# Designing a minibinder against immunity protein Imm1

The target was immunity protein Imm1 from Pseudonocardiaceae.

Target sequence: MGDIRIRSWHGQKADSEVVEGASESQLRDAIDALDNKVTTEVTVDQADGSYLSIGGGAGRYHVSYGNSEDEYFTLQDESRSGGEEKLVTGGQLGVFDAASVVGKSLAVRAAATFLESGRLDDSLTWKES

Starting minibinder: LNYERMLRRFPNLFFDNFEEFEDFASEFGDFRKKLRSLKGAEKLYEDKNVTLEATLKGDEITATLTIKSGGNRMIYTKTVKKSELQ

Here is the predicted structure of the unmutated complex.
């Protein structure tokens, strides 16, 4: 069971909400709160130091994974290949390859698997950084 | 964390406030000293993956950090008043 952190930016300062031992329902609510403006980061943390970070919102998300062994992956939707997309992640503007921007169903699916298992969903496409 | 490790984490690198941004920017030199002596627009640091720039207009300094990695880039913008630097 992992913890989730929901972060909102007011000017240059972040406010955080933490849900310890979060349920899948709480995770879905947190992802629903992402608005690509003020609330732009949801992080799922596992006790082993691995994490999944979800940024953006309002239908477009950037999902990234990291662990204590310095392995980093980004969720892909190759149907969106070609060009760049701008999202607000972690209170900052990001410019991402279009394939690195996913819809809500993929973001929730990846996050729910990671919350439950601490693992990446092998049926999804991940690109190593 | 060394420079290369930080670059690999850059999509998950964010700053809750100006102090965190300054701590990170200080990895690229004496950031606070450079801001105190800032007179106009200056590129404080640059390599192929990282650009740190600052602009003084009146008493307001705008610092912009751009990090590129893996085909993506993040643009971090923070402001501080020059008169409030120590």
């Amino acid at each position: 069971m992992g913890d989730i952190r929901i972060r909102s930016w007011h000017g240059q300062k972040a406010d955080s909400e933490v849900v310890e031992g979060a349920s899948e329902s709480q995770l879905r609510d947190a992802i629903d709160a992402l608005d690509n403006k003020v609330t732009t980061e949801v992080t799922v943390d596992q006790a082993d130091g691995s994490y999944l970070s979800i940024g953006g919102g309002a239908g477009r998300y950037h999902v990234s994974y990291g662990n204590s062994e310095d392995e980093y992956f980004t969720l892909q939707d190759e149907s969106r290949s070609g060009g760049e997309e701008k999202l607000v992640t972690g209170g900052q503007l990001g410019v991402f390859d279009a394939a690195s921007v996913v819809g809500k169903s993929l973001a929730v699916r990846a996050a729910a698997t990671f919350l439950e298992s601490g693992r990446l969903d092998d049926s999804l496409t991940w690109k190593e950084s | 964390l060394n420079y290369e490790r930080m670059l690999r984490r850059f999509p998950n690198l964010f700053f809750d406030n100006f102090e965190e941004f300054e701590d990170f920017a200080s990895e690229f030199g004496d950031f606070r000293k450079k801001l105190r002596s800032l007179k106009g627009a200056e590129k404080l640091y640059e390599d192929k993956n990282v650009t740190l720039e600052a602009t003084l207009k009146g008493d307001e300094i705008t610092a912009t950090l751009t990090i590129k990695s893996g085909g993506n880039r993040m643009i971090y913008t923070k402001t501080v008043k020059k008169s409030e630097l120590q």

Nothing was measured in the lab: every structure and every effect described here was a computational prediction.

## Design 1: L1Q/N12A

In the starting binder, the first reference, L1 had no stable target contact, while N12 in helix 1 lay against target Y51 and hydrogen-bonded to it and S64. Per the model, L1Q/N12A probably left affinity about unchanged, and the reference stayed. A12 still touched target Y51, suggesting that the lost hydrogen bonds were dispensable.

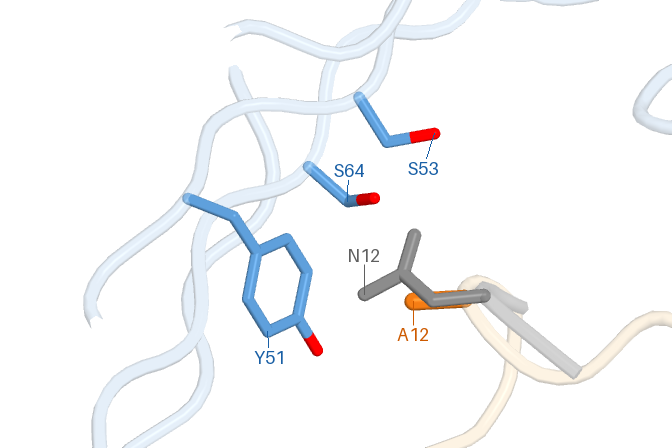
N12A beside target Y51, S53 and S64, with the old side chain gray, the new one orange and target residues blue. These views use one predicted model apiece and draw its polar contacts as dashes; the discussion ignores those that don't recur across predictions.

## Design 2: R9F/G71A

Binder R9 in helix 1 rested on target Y72, and loop residue G71 grazed target V95 and D97. With R9F/G71A, predicted affinity held steady, and neither mutation was kept. Both new residues only brushed the target, and binder R5 lost its salt bridge to target D70, apparently at little cost.

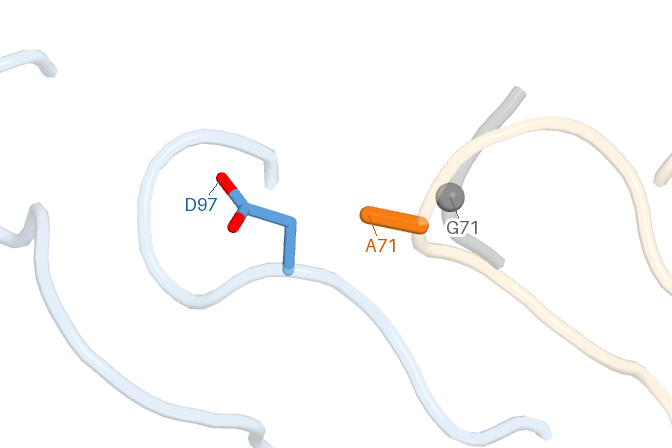
G71A beside target D97.

## Design 3: R5H

Next came R5H, at the helix 1 arginine paired with target D70. Relative to the reference, computed affinity was neither raised nor lowered, and R5 stayed. H5 made no lasting contact, so the salt bridge seemed optional.

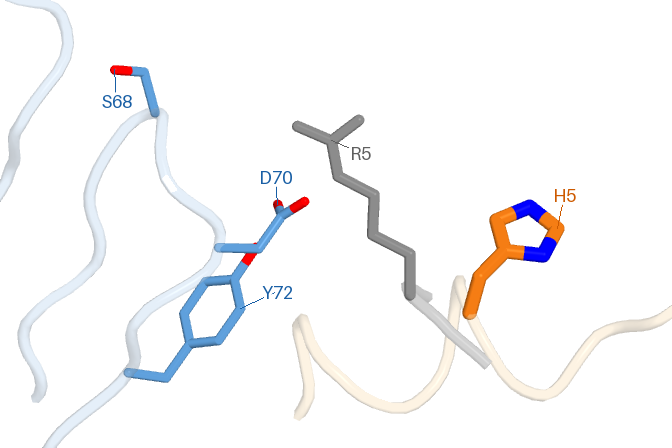
R5H with target S68, D70 and Y72.

## Design 4: G71A/K78N

Binder G71 skimmed target V95 and D97, and K78 in strand 4 leaned on target Q12. The model indicated that G71A/K78N probably lowered affinity, and the pair was dropped. No reliable binding pose emerged to explain why. Since G71A had been tolerated in design 2, suspicion fell on the shorter side chain at 78.

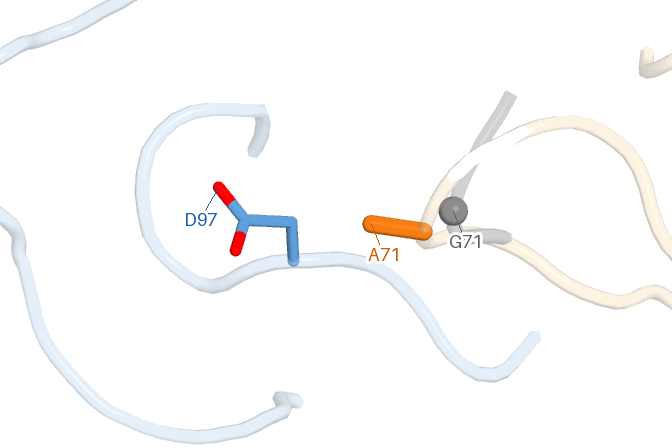
G71A near target D97.

## Design 5: I75F/Y76F

In strand 4, binder I75 shared a backbone hydrogen bond with target L93, and Y76 touched target Q92. With I75F/Y76F, predicted affinity rose, making this the reference. F75 kept the backbone bond and added contact with target L93 and V95, F76 stayed on Q92, and binder T79 gained a hydrogen bond to target Q12. Covering more nonpolar surface plausibly helped, though neither mutation was tested alone.

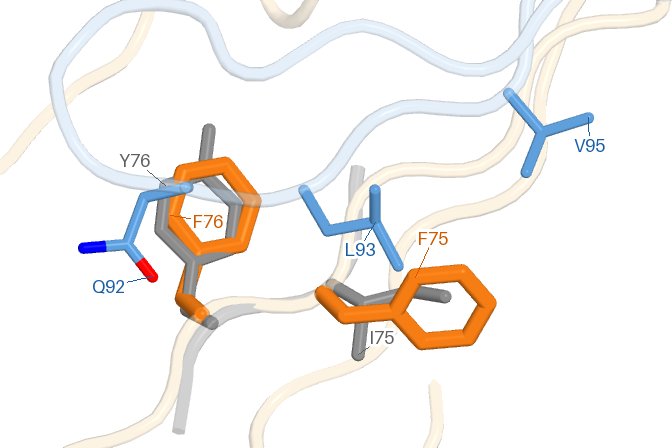
I75F/Y76F with target Q92, L93 and V95.

## Design 6: D16N/R73H

D16N/R73H altered binder residues that formed salt bridges: loop residue D16 with target R7, and R73 in strand 4 with target E84. Computed affinity fell below that of the reference, which was retained. Backbone bonds to target A14 and V95 survived, but both salt bridges vanished, a likely cause. Binder F15 and F75 also lost contacts.

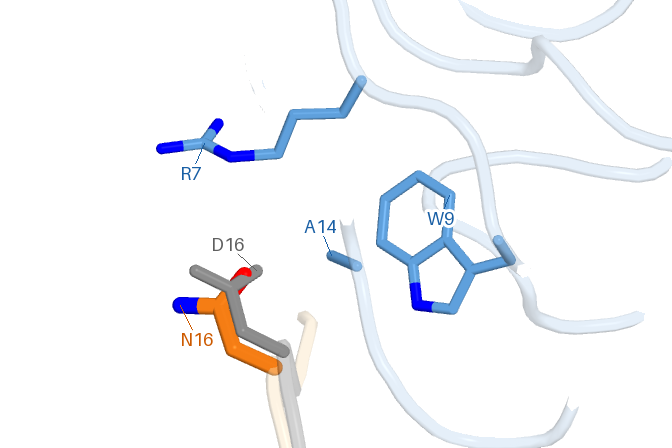
D16N with target R7, W9 and A14.

## Design 7: F14R

Binder loop residue F14 lay against target R7, W9, E41 and G90. Per the model, F14R probably boosted affinity, and it entered the reference. R14 still touched target W9, E41 and G90 and now formed a salt bridge with E41. Matching that negative charge apparently outweighed losing binder F15's backbone bond to target W9.

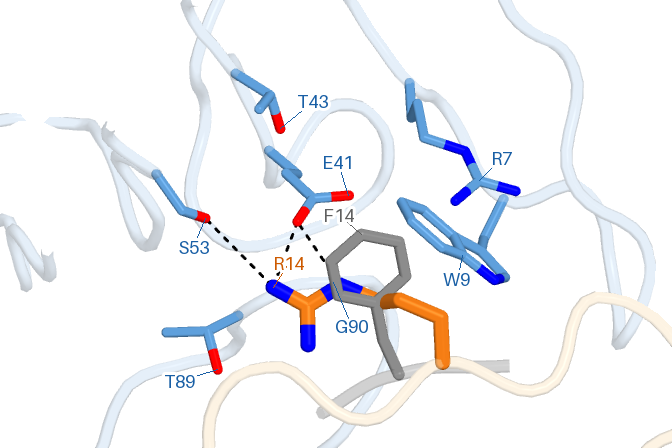
F14R among target R7, W9, E41, S53 and G90.

## Design 8: P11L/K78Y

Binder P11 in helix 1 only brushed target H62, T89 and F96, while K78 touched target Q12 and hydrogen-bonded to its backbone. Under P11L/K78Y, predicted affinity rose, and both were carried forward. L11 settled against target H62 and F96, and Y78 spanned target Q12 and Q92, hydrogen-bonding to the latter. Either better-filled site could have been responsible.

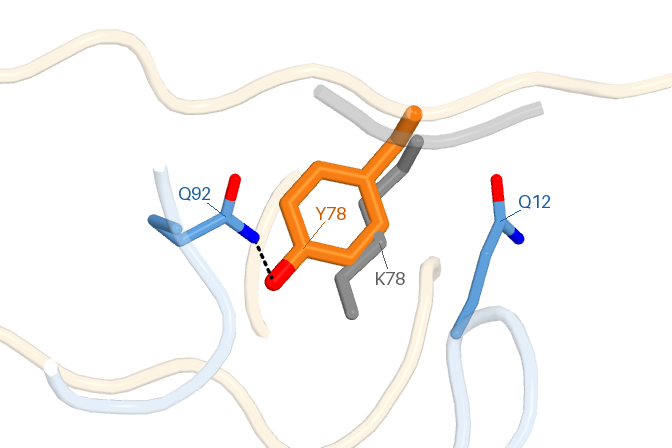
K78Y with target Q12 and Q92.

## Design 9: R5E/R8F

R5E/R8F replaced helix 1 arginines, R5 paired with target D70 and R8 resting on target Y72. Computed affinity was lowered, so the reference stood. F8 kept the contact with target Y72, but E5 put a negative charge near target D70. Repulsion could explain why this fared worse than simply losing the salt bridge in design 3.

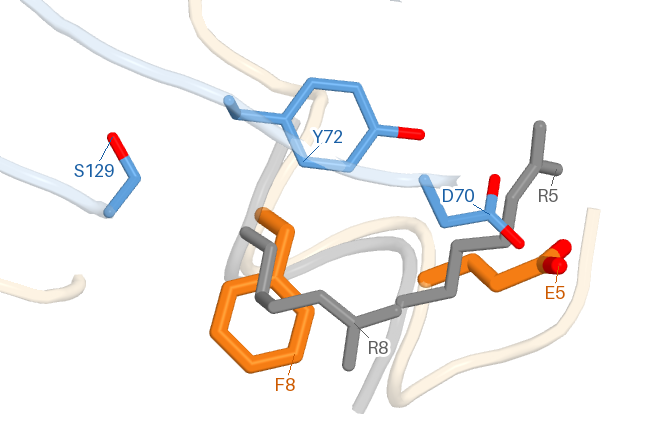
R5E/R8F with target D70, Y72 and S129.

## Design 10: R8N/R9P

Binder R8 and R9 both lay against target Y72. According to the model, R8N/R9P probably lowered affinity sharply, and it was discarded. Both replacements still reached target Y72, but binder N12 lost its hydrogen bond to target S64, and Y78 its packing against target Q92. Proline, lacking a backbone NH, may have distorted helix 1.

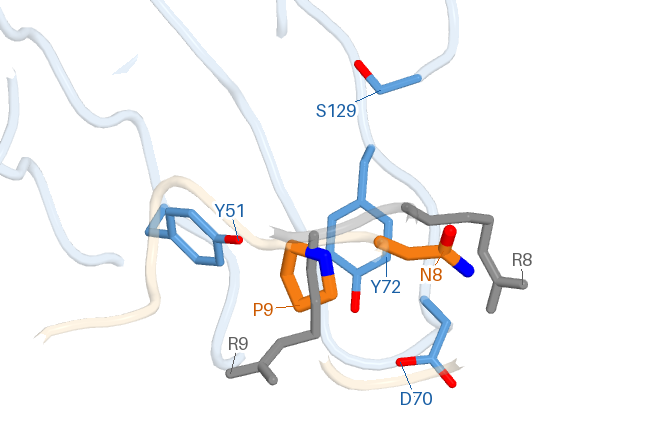
R8N/R9P with target Y51, D70 and Y72.

## Design 11: R8A/R9H

The same binder arginines on target Y72 were changed by R8A/R9H. Predicted affinity held steady, as did the reference. A8 and H9 both maintained that contact, suggesting that neither position needed arginine and strengthening the case against proline in design 10.

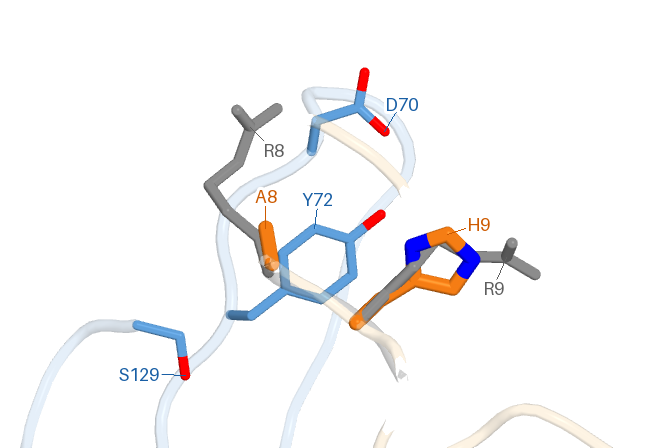
R8A/R9H with target D70, Y72 and S129.

## Design 12: D16Y/G71L

D16Y/G71L changed the binder aspartate paired with target R7 and the glycine that grazed target V95, F96 and D97. Computed affinity was raised, giving a new reference. Y16 lay against target R7, W9 and A14 and hydrogen-bonded to R7 and E41, while L71 met target D97. Binder R14 also gained a hydrogen bond to target S53. The broader contact probably more than replaced the salt bridge, though the mutations' shares were unresolved.

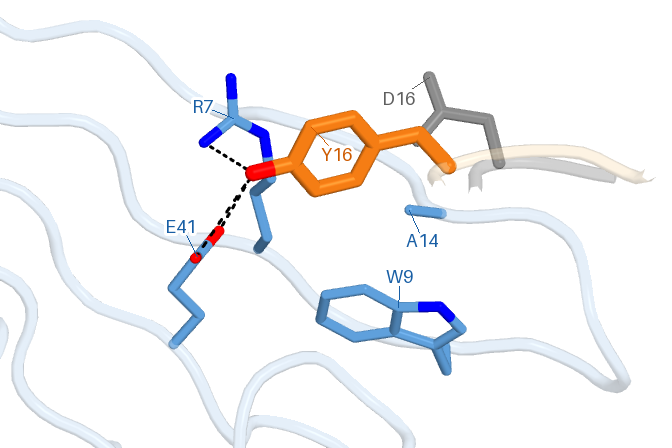
D16Y with target R7, W9, A14 and E41.

## Design 13: Y16D/Y78R

Binder Y16 engaged target R7, W9, A14 and E41, and Y78 spanned target Q12 and Q92. Per the model, Y16D/Y78R probably reduced affinity, so both tyrosines stayed. D16 recovered the salt bridge to target R7 but left W9 and E41, while R78 hydrogen-bonded to target Q92 without packing against it. Binder R14 and T77 also lost hydrogen bonds. Charge seemed a poor substitute for ring contact at one or both sites.

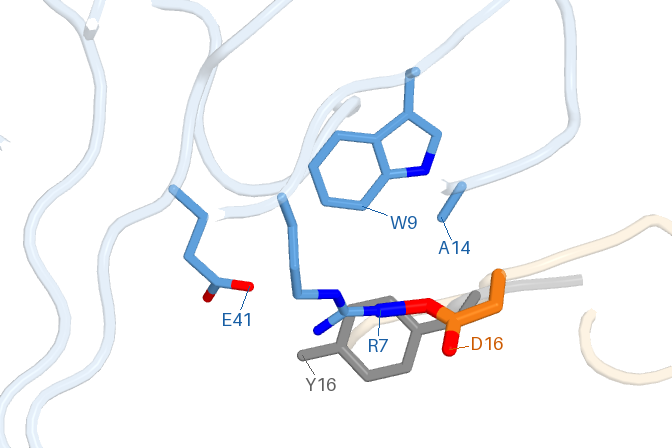
Y16D with target R7, W9, A14 and E41.

## Design 14: R14Y/F75D

Binder R14 paired with target E41 and hydrogen-bonded to S53, while F75 held target L93 through backbone and side chain. With R14Y/F75D, predicted affinity fell steeply, and the pair was rejected. Y14 kept the bond to target S53 but could not form the salt bridge. D75 lost the backbone bond and scarcely reached target L93, and binder R73 parted from target E84. A charge beside nonpolar surface may have loosened the strand pairing, compounding the loss at 14.

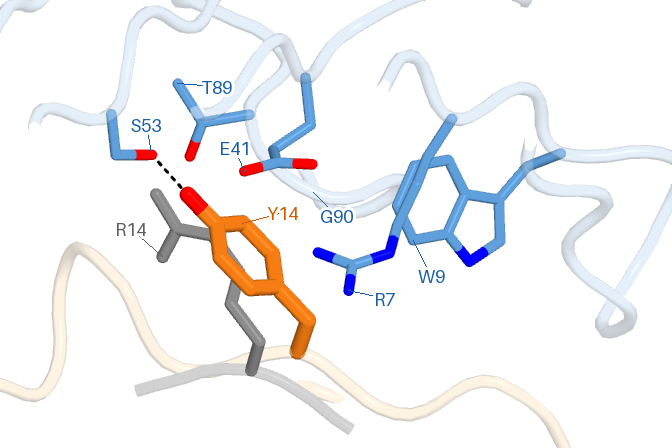
R14Y among target W9, E41, S53 and G90.

## Design 15: R9K

R9K changed a binder residue resting on target Y72. Computed affinity was essentially level with the reference, which remained. K9 made the same contact, as might be expected of another long, positive side chain.

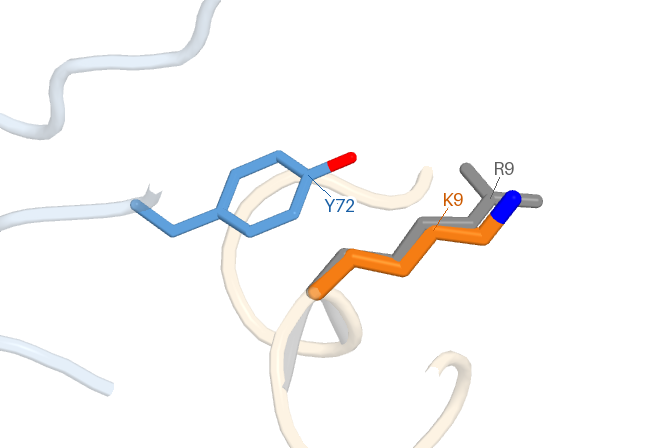
R9K beside target Y72.

## Design 16: M74Y

Binder M74 in strand 4 nestled among target Q92, L93, G94 and F96. The model indicated that M74Y probably weakened affinity greatly, and methionine was kept. Y74 touched target F96 and hydrogen-bonded to H62, but left Q92, L93 and G94, while binder L11 lost contact with target H62. The rigid ring probably could not fit where flexible methionine had.

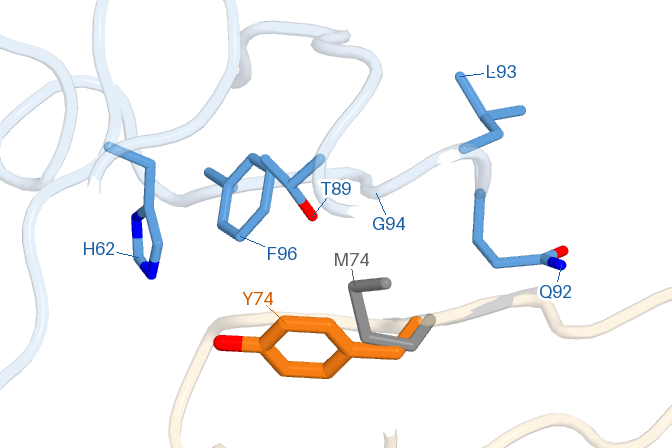
M74Y with target H62, Q92, L93, G94 and F96.

## Design 17: R5H/F15Y

Binder R5 paired with target D70, and loop residue F15 just brushed target W9. With R5H/F15Y, predicted affinity dropped a long way, and neither was adopted. H5 hydrogen-bonded to target D70, Y15 had no stable contact, and binder R9 and L11 lost their hold on target Y72, H62 and F96. R5H had been harmless on an earlier reference, so the added hydroxyl at 15 may have disturbed the binder's own packing.

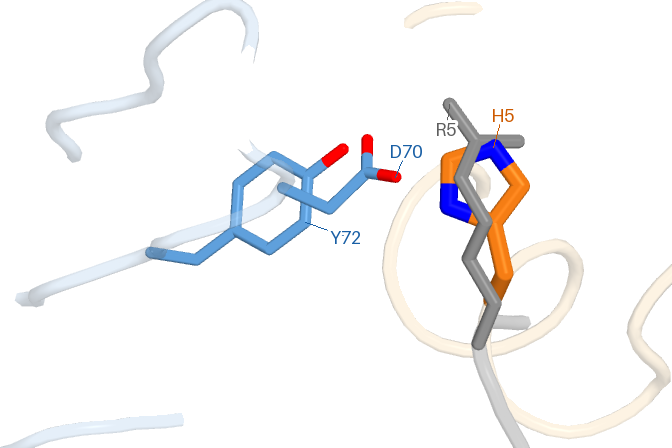
R5H with target D70 and Y72.

## Design 18: N12I/L71V

N12I/L71V altered binder N12, which touched target Y51 and Y72 and hydrogen-bonded to Y51, S64 and the Y65 backbone, and L71, which lay on target D97. Computed affinity was neither raised nor lowered, leaving the reference in place. I12 still met both target tyrosines, and V71 still met D97. As in design 1, the hydrogen bonds at 12 appeared expendable.

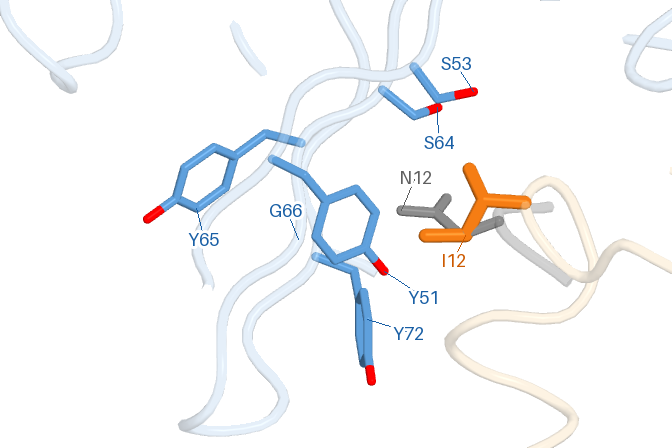
N12I with target Y51, S64, Y65 and Y72.

## Design 19: R8S/L13E

Binder R8 touched target Y72 and S129, whereas loop residue L13 had no stable target contact. Per the model, R8S/L13E probably cut affinity severely, and it was set aside. S8 stayed on target Y72 and E13 grazed it, but binder L11 left target H62 and F96, and N12 lost its bond to target Y51. Alanine had been tolerated at 8, so the likelier cause was a charge at 13 unsettling the binder's fold.

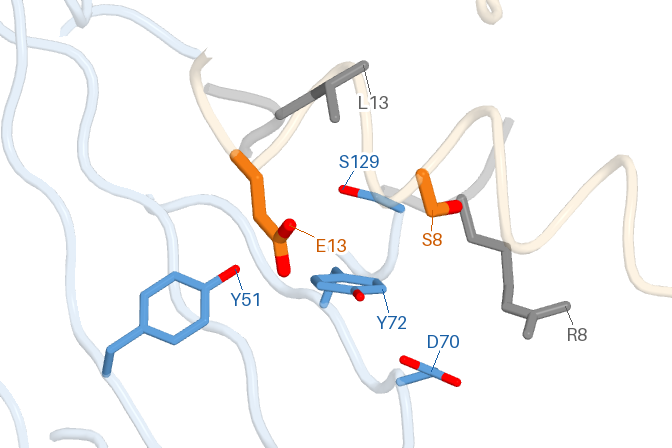
R8S/L13E with target Y51, D70, Y72 and S129.

## The final design

Design 12 was the best overall, carrying P11L/F14R/D16Y/G71L/I75F/Y76F/K78Y. Its interface was modelled with confidence, and its predicted affinity was far above that of the starting binder.

Final sequence: LNYERMLRRFLNLRFYNFEEFEDFASEFGDFRKKLRSLKGAEKLYEDKNVTLEATLKGDEITATLTIKSGLNRMFFTYTVKKSELQ

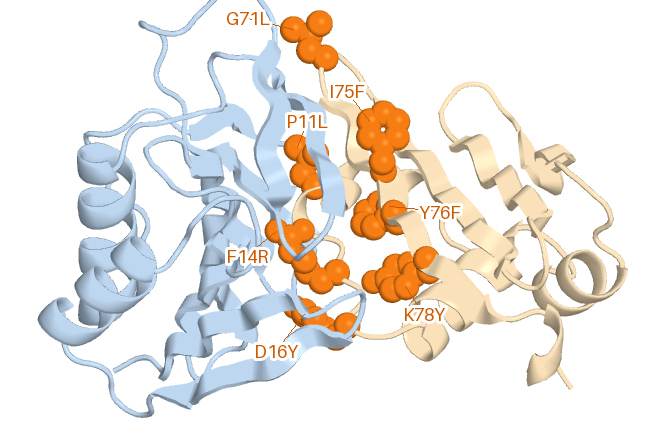
The final complex, with the target pale blue, the binder pale orange and side chains that differ from the start as orange spheres.

## What the predictions favored against Imm1

The predictions favored binder strand 4 pairing with target residues Q92 to V95, with flexible methionine at 74, phenylalanine at 75 against target L93, and tyrosine at 78 across target Q12 and Q92. In the loop after helix 1, they favored arginine at 14 facing target E41 and tyrosine at 16 over target R7, W9 and A14. The best design also placed L11 against target H62 and F96 and paired R73 with target E84. Of these choices, only those at 14 and 74 were tested singly.

Binder positions 8, 9, 12 and 71 accepted several side chains. The clearest thing to avoid was tyrosine at 74. Paired mutations also argued against proline at 9, negative charge at 5, 13 or 75, asparagine at 78 and tyrosine at 15. Binder L13 and F15 hardly touched the target, yet seemed worth preserving, perhaps because they held the contacting residues in place.